# Reshaping a nanobody against a peptidyl-tRNA hydrolase

The nanobody in this tutorial covers a patch of helices, strands and loops on a peptidyl-tRNA hydrolase from Caudoviricetes. The surface mixes aliphatic and aromatic side chains with charged groups and exposed backbone. All structures and outcomes described here are computed predictions, and none has been verified by measurement.

Target sequence: MKFKIYYNKNLKMSEGKLAAQVAHISKEFGRMTESIPQEDMIIVLGLSATKFKEKVDELIYSDNLVWFQVDDGLTEVPEGTVTVCGFVEE

Starting nanobody: EVQLVESGGGLVQPGRSLTLSCAASGFTFRNVLMGWYRQAPGKQRELVAAIIELYTAYADSVKGRFTISRDNAKNSIYLQMNSLRPEDTALYYCAAYDQRTQRRYWGQGTQVTVSS

Predicted structure:
């Protein structure tokens, strides 16, 4: 099982912010699958803003288990920003 | 209980505008992907527009003519439809996808007919 996670590079999140966003989405994928199975891969890829938007559009249409991490606006990015998105691939 | 109630459909002439509304209840909008789907007779239901917080997505056939928006205070989303064409004739559904539960909810639909 793979968690494929994508982030918008153009947001220029600090390393700590990005790590927190990846942790949030990974926790949500763990909850949705009841646990993170052993030997699963977590793949994180940075995308340009344009390609990130294309990925968001793709995932909106998908039948996969998907997640869009929405930021609260308490840190480096505006409230309502989707910072990372992803899906669970078998 | 989640409820989605669409309104604003009707008969309009080509080139005119129409605004659809969807009032949602039974959940908070945070972490919910909201959208408008449409289904013409004999065709599959298709996504028209979707919104999650500040991000919007549109079908190619409606880009530049339709605008989705949300009003968190009223727990509502809207679809502004400009430059309507006969091909836009369909039953329009409000939809919600709750990411936390992976559940999808549908309204009953509101009819839009674009005809001379």
């Amino acid at each position: 099982m793979k968690f494929k996670i994508y982030y918008n590079k153009n947001l220029k999140m600090s390393e700590g912010k990005l790590a927190a966003q990846v942790a949030h989405i990974s926790k949500e994928f763990g909850r949705m699958t009841e646990s993170i199975p052993q030997e699963d891969m977590i793949i994180v890829l940075g995308l340009s803003a344009t390609k990130f938007k294309e990925k968001v559009d793709e995932l909106i249409y998908s039948d996969n288990l998907v997640w869009f991490q929405v930021d609260d606006g308490l840190t480096e990015v505006p409230e309502g920003t989707v910072t990372v998105c992803g899906f669970v691939e078998e | 209980e989640v409820q989605l109630v669409e309104s604003g459909g009707g008969l309009v002439q080509p080139g005119r505008s129409l605004t659809l509304s969807c009032a949602a209840s039974g959940f908070t909008f945070r972490n919910v992907l909201m959208g408008w789907y449409r289904q013409a007779p004999g065709k599959q239901r298709e996504l028209v527009a979707a919104i999650i917080e500040l991000y919007t997505a549109y079908a190619d056939s409606v880009k530049g003519r339709f605008t989705i928006s949300r009003d968190n205070a009223k727990n509502s989303i809207y679809l502004q439809m400009n430059s309507l064409r006969p091909e836009d004739t369909a039953l329009y559904y409000c939809a919600a996808y709750d990411q936390r539960t992976q559940r999808r909810y549908w309204g009953q639909g509101t009819q839009v007919t674009v005809s001379s």

Residues are numbered sequentially along each chain, without an antibody numbering scheme. At the start, the binder's CDR2 lies across target F52, K53, F68, V70, G80 and V82. CDR3 follows target L65 through F68 and reaches the helix bearing target E28, R31 and M32. Binder L33 in CDR1 meets target I60, and binder L47 in the framework meets target Y61.

Each design is made from, and compared with, the best so far, called the working design.

## Design 1: L54I

With L54I in place, the target is predicted to be engaged about as well as by the starting nanobody. In CDR2, leucine rests against target G80, whereas isoleucine finds no steady partner, and binder Y55 leaves target F52. These contacts seem to matter little at this stage. Leucine stays.

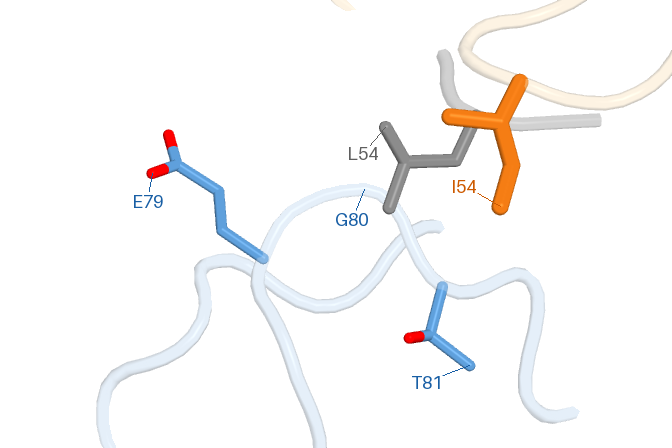
L54I near target E79, G80 and T81, with the old side chain gray, the new one orange and target residues blue. Here and below, any dashes link polar atoms that lie close in one sampled model; a bond that most other predictions lack is treated as absent in the text.

## Design 2: Y55F

With Y55F in place, the binder is expected to match the working design. Removing this CDR2 hydroxyl costs a hydrogen bond to the backbone of target V82, but the ring still touches target F52, K53 and V82 and adds V56. The extra packing may offset the lost bond. Tyrosine is retained.

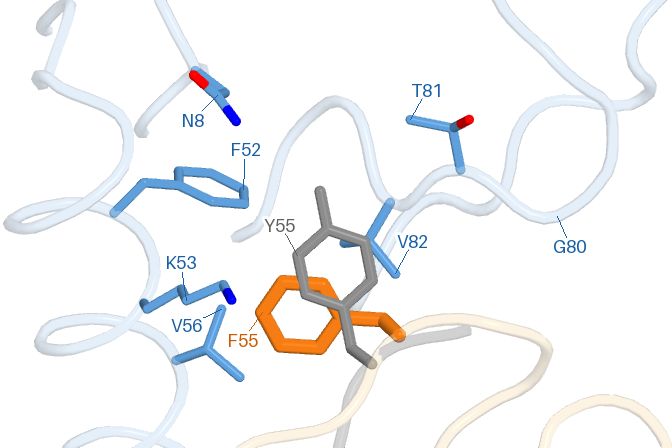
Y55F among target residues including F52, K53, V56 and V82.

## Design 3: T56H

Carrying T56H, the modelled complex appears about as stable as that of the working design. This CDR2 position hydrogen-bonds to target K53 through its backbone, which histidine supplies just as threonine does. That probably explains the tolerance, and the substitution is not kept.

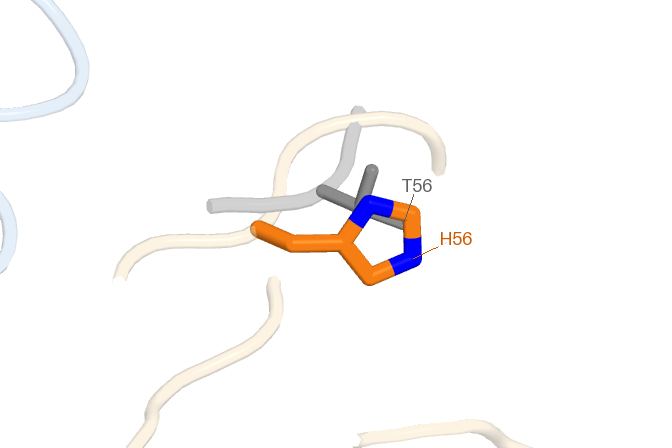
T56H, with no target residue close enough to be drawn.

## Design 4: R100D

With R100D, predicted engagement of the target is about unchanged. In CDR3, arginine forms a salt bridge with target E28 and leans on target W67, but also sits near the positive target R31. Aspartate only grazes target R31 and W67. Relief of repulsion may balance the losses, although contacts also shift elsewhere. Arginine remains.

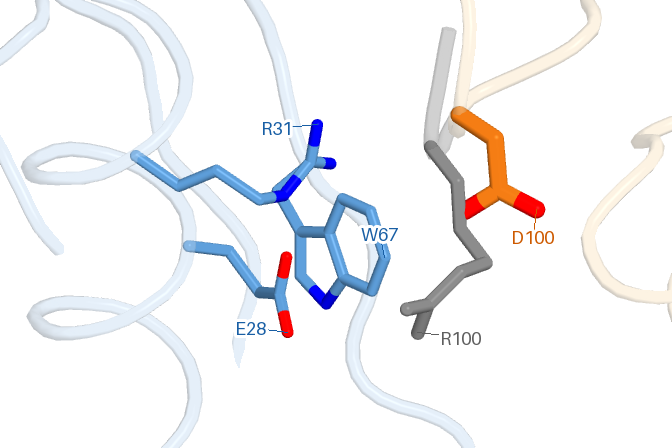
R100D beside target E28, R31 and W67.

## Design 5: A57L

With A57L in place, the binder is predicted to outperform the working design by a wide margin. Alanine in CDR2 scarcely reaches target D57 and I60, while leucine lies against both and against target Y61. Binder Y55 also leaves target F52 and gains hydrogen bonds to target K53 and D57.

The larger nonpolar side chain probably fills spare room along the helix and helps seat the nearby tyrosine. A57L enters the working design.

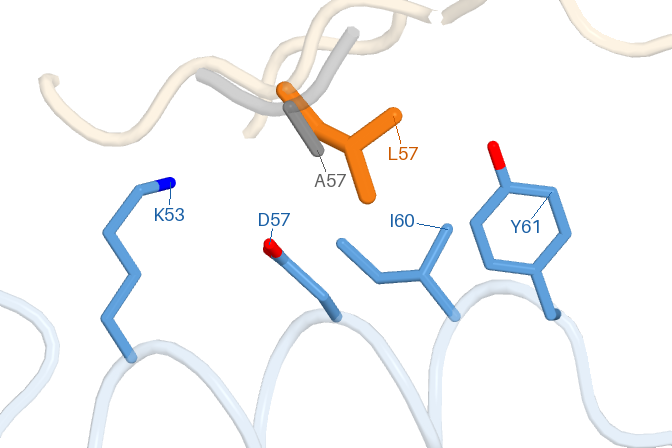
A57L beside target K53, D57, I60 and Y61.

## Design 6: Y55N

Carrying Y55N, the modelled complex appears far less stable than that of the working design. Tyrosine now hydrogen-bonds to target K53 and D57 and nestles among target K53, V56, I60 and V82. Asparagine keeps only the contact with target V82. Though polar, it is probably too short to reach the same partners, and it is discarded.

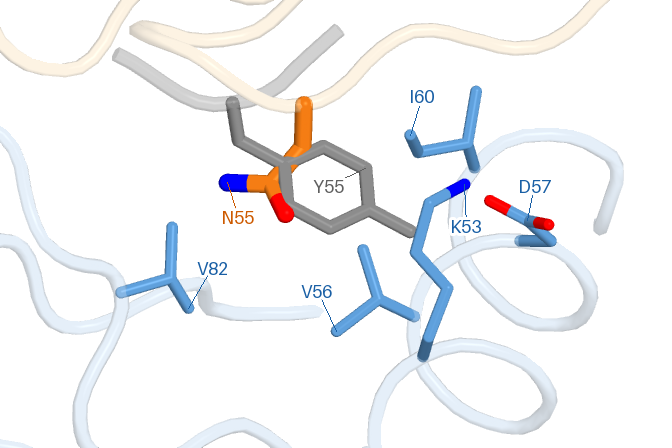
Y55N with target K53, V56, D57, I60 and V82.

## Design 7: Q99V

With Q99V in place, the target is predicted to be engaged far less well. The CDR3 glutamine lies along target W67 and F68 and hydrogen-bonds to the latter's backbone. Valine touches only target F68, and binder R100 slips off target W67. An exposed strand backbone likely favors a polar partner, which valine's side chain cannot be. Glutamine stays.

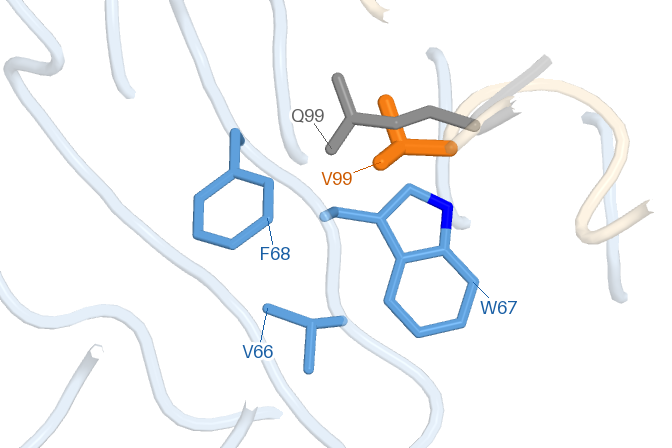
Q99V alongside target V66, W67 and F68.

## Design 8: L54I

With L54I now made alongside binder L57, the nanobody is expected to fall far short of the working design. Leucine 54 here touches target G80 and shares a backbone hydrogen bond with it. Isoleucine keeps the contact but loses the bond, and binder Y55 loses a bond to target K53.

Branching close to the backbone may disturb an arrangement that was absent in Design 1. A neutral substitution need not stay neutral once its surroundings change. Leucine is retained.

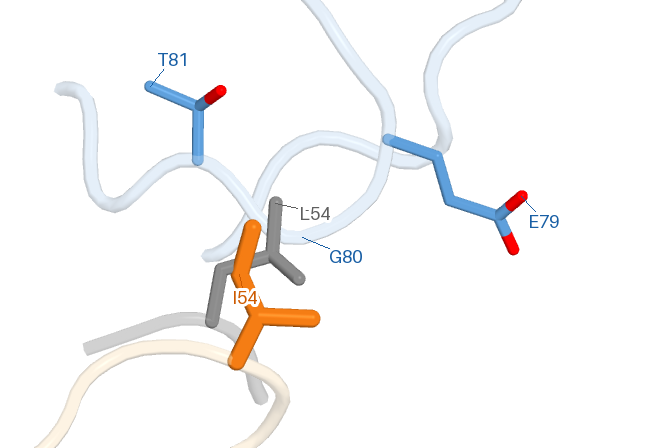
L54I next to target E79, G80 and T81.

## Design 9: Y55E

Carrying Y55E, the complex is computed to be far less stable. Glutamate forms a salt bridge with target K53 and still meets target V82, but gives up tyrosine's contacts with target V56, D57 and I60. A complementary charge apparently cannot replace the ring's fit, and the acidic target D57 may be an unwelcome neighbor. The substitution is dropped.

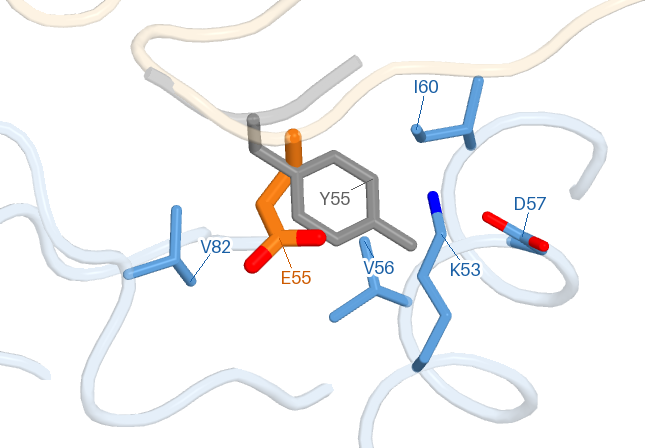
Y55E amid target K53, V56, D57, I60 and V82.

## Design 10: Y55N and Y97L

With Y55N and Y97L in place, predicted engagement is worse than for the working design. Asparagine again reaches only target V82. In CDR3, leucine merely brushes target V66, where tyrosine sat firmly, while binder Q102 gains a bond to that valine's backbone. Design 6 suggests that Y55N could account for the decline. Neither substitution is kept.

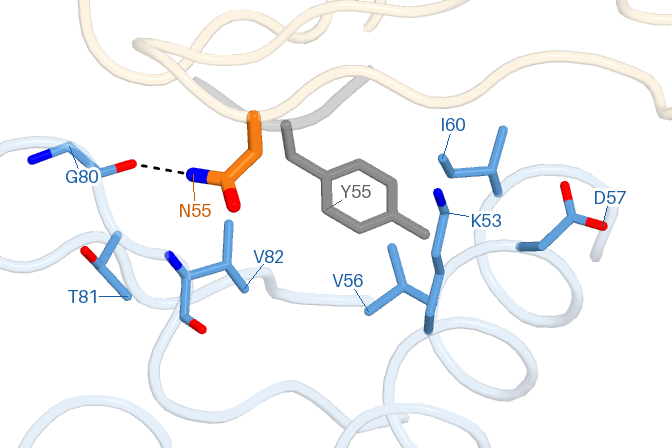
Y55N with target residues including K53, D57, I60 and V82.

## Design 11: L54G

With L54G in place, the binder is predicted to underperform the working design badly. Glycine loses the backbone bond to target G80 and most of the contact. Binder Y55 picks up a backbone bond to target G80 but loses its bond to the backbone of target K53, and binder I52 and E53 shed contacts. Glycine's flexibility may let CDR2 settle less favorably, so leucine stays.

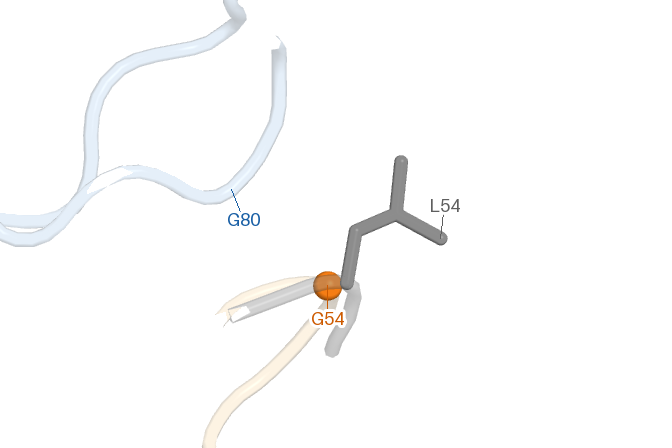
L54G near target G80, with the old binder laid onto the new pose.

## Design 12: I52L

Carrying I52L, the modelled complex appears more stable than that of the working design. Leucine preserves this CDR2 position's contacts with target F68 and V70 and extends to target V82. In CDR1, binder R30 gains a salt bridge with target E79, and binder N31 meets target V70. Since the two side chains are isomers, the benefit probably comes from shape. I52L is carried forward.

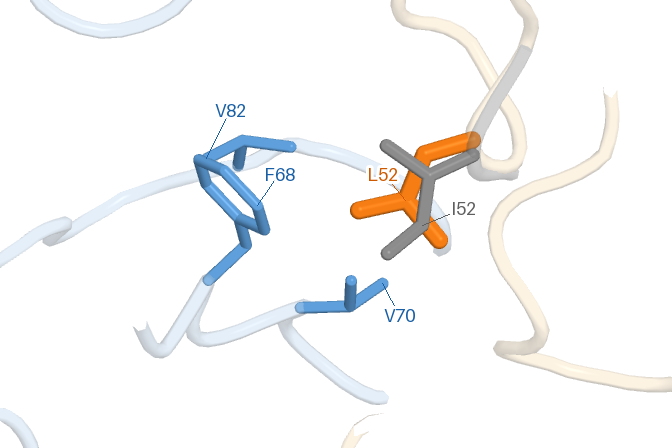
I52L with target F68, V70 and V82.

## Design 13: N31S and Y55F

With N31S and Y55F in place, the target is expected to be engaged far more weakly. Serine loses hold of target V70. Phenylalanine still touches target V56 and V82 but makes no hydrogen bonds to target K53 or D57, and binder L57 leaves target I60 and Y61.

The hydroxyl that was dispensable in Design 2 may matter now that it has different partners, although N31S could share the blame. Both substitutions are discarded.

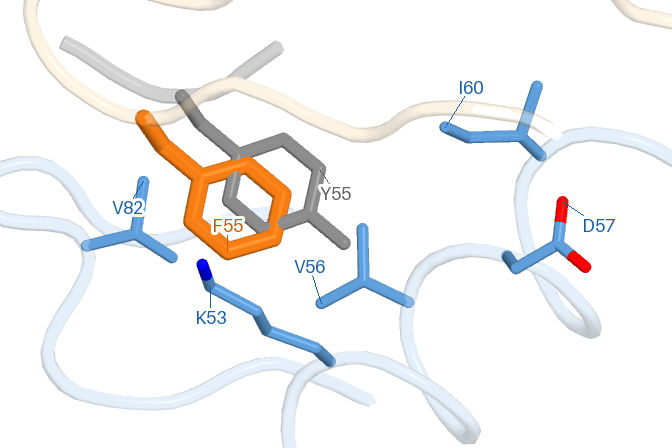
Y55F beside target K53, V56, D57, I60 and V82.

## Design 14: Q99Y and Q102F

With Q99Y and Q102F, the binder's predicted performance falls far below that of the working design. Both CDR3 rings find partners: tyrosine meets target W67 and F68, and phenylalanine meets target M32, L65 and W67. However, the hydrogen bond to the backbone of target F68 disappears, as it did with Q99V. That loss may outweigh the added packing, though the two effects cannot be separated. Both glutamines remain.

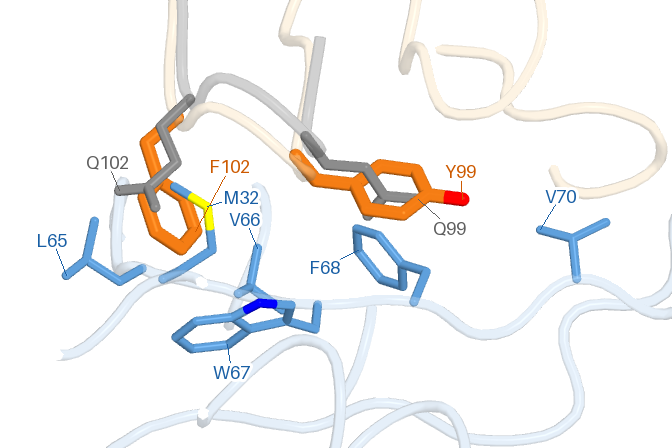
Q99Y and Q102F with target residues including M32, L65, W67 and F68.

## Design 15: R30K and T101I

Carrying R30K and T101I, the complex is predicted to be more stable. Lysine keeps arginine's salt bridge with target E79, and position 101 in CDR3 has no steady target contact before or after. Binder Y55 gains a hydrogen bond to the backbone of target D57. The local contacts do not explain the gain, and neither substitution can be credited alone. Both join the working design.

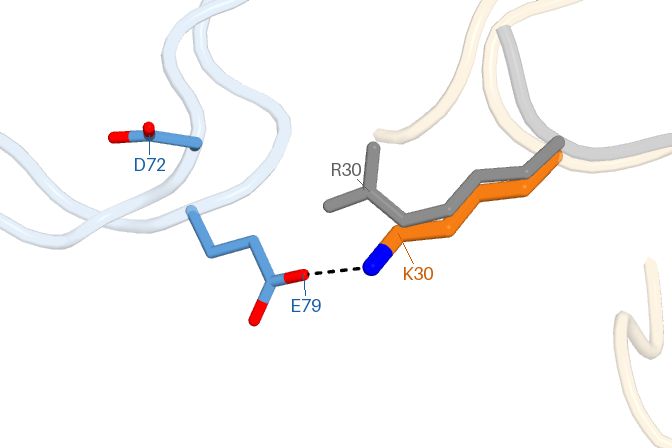
R30K near target D72 and E79.

## Design 16: Y97L

With Y97L in place, the target is predicted to be engaged about as well as by the working design. Leucine only skims target V66, giving up tyrosine's closer contact at no evident cost. This supports Y55N as the main liability in Design 10. The working design is unchanged.

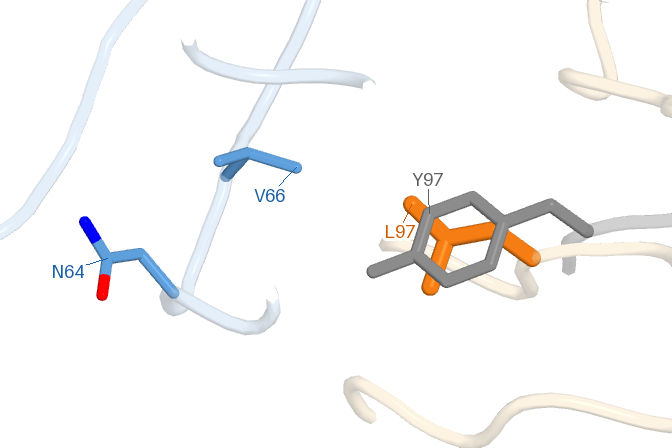
Y97L beside target N64 and V66.

## Design 17: L33E and L57R

With L33E and L57R in place, the binder is expected to do far worse than the working design. Both leucines touch target I60, and binder L57 also meets target D57 and Y61. The variant cannot be placed reliably on the target, so its contacts are unknown. Burying charges against this largely nonpolar patch is plausibly costly. Both leucines stay.

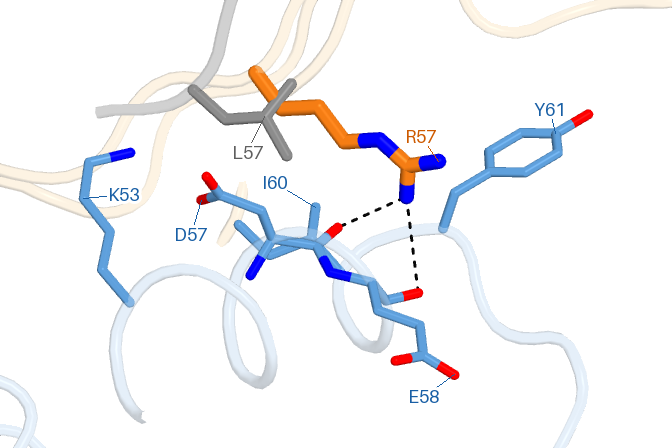
L57R with target K53, D57, E58, I60 and Y61.

## Design 18: Y97F

Carrying Y97F, the modelled complex appears more stable than that of the working design. Either ring rests against target V66, so the contacts alone give no explanation. Perhaps shedding the hydroxyl helps beside a nonpolar residue, and leucine forfeits that benefit by fitting more loosely. Y97F is adopted.

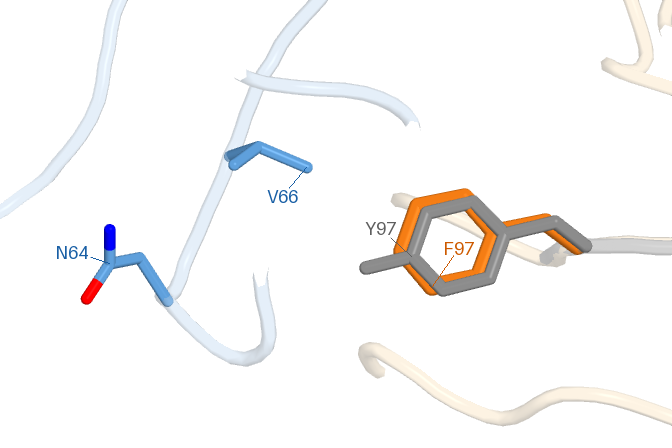
Y97F beside target N64 and V66.

## Design 19: E53V and R100T

With E53V and R100T in place, predicted engagement is far worse. Valine keeps glutamate's contacts with target V70 and G80, but nearby in CDR2, binder L54 loses its backbone bond to target G80 and binder Y55 leaves target V82. Threonine gives up the salt bridge with target E28 and the contacts with target R31 and W67, while binder Q99 picks up bonds to target E28 and W67.

Because R100D was tolerated earlier, the lost salt bridge cannot simply be assumed responsible. Neither substitution is kept.

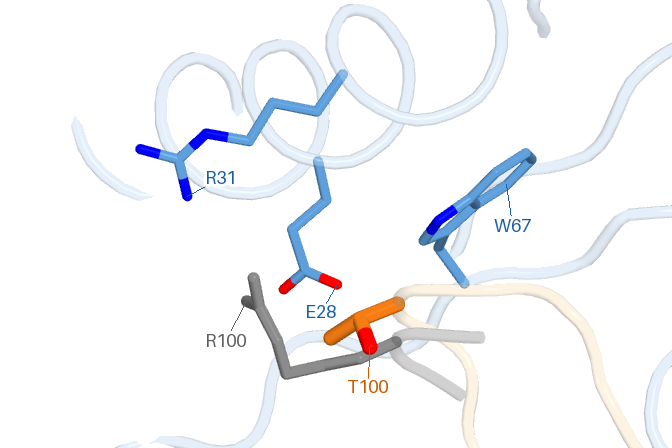
R100T near target E28, R31 and W67.

## What this target wants from a binder

The best design carries R30K, I52L, A57L, Y97F and T101I. It is predicted to bind far better than the starting nanobody, and its interface is modelled with confidence.

Final sequence: EVQLVESGGGLVQPGRSLTLSCAASGFTFKNVLMGWYRQAPGKQRELVAAILELYTLYADSVKGRFTISRDNAKNSIYLQMNSLRPEDTALYYCAAFDQRIQRRYWGQGTQVTVSS

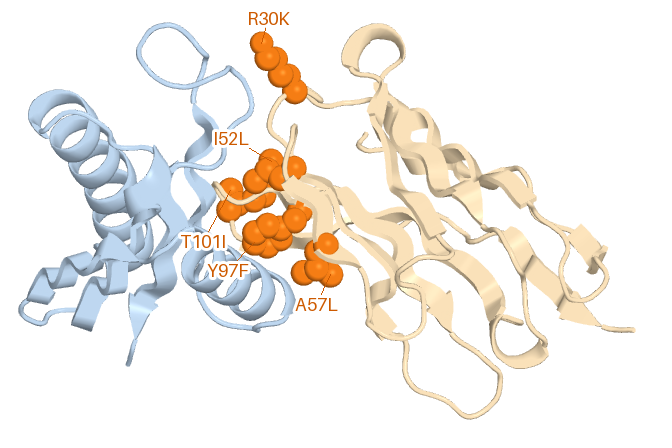
The whole final complex, with the target pale blue, the binder pale orange and side chains that differ from the start as orange spheres.

The predictions favor a closely fitted CDR2. Binder L57, which brings the largest single gain, covers the helix at target D57, I60 and Y61, and binder L52 spans target F68, V70 and V82. Once binder L57 is present, position 55 prefers tyrosine, combining a ring with hydrogen bonds to target K53 and D57, and position 54 prefers leucine, with its backbone bonded to target G80.

In CDR3, they favor glutamine at 99 for the backbone of target F68 and phenylalanine at 97 against target V66. Isoleucine at binder position 101 and lysine at 30, facing target E79, are supported only as a pair. Binder positions 56 and 100 each tolerate a substitution in the starting nanobody.

The predictions argue against small or acidic replacements for binder Y55, glycine or isoleucine at 54, losing the side-chain hydrogen bond at 99, and placing charges at 33 and 57 together. They reward nonpolar side chains that fill available space while preserving hydrogen bonds to the target's backbone.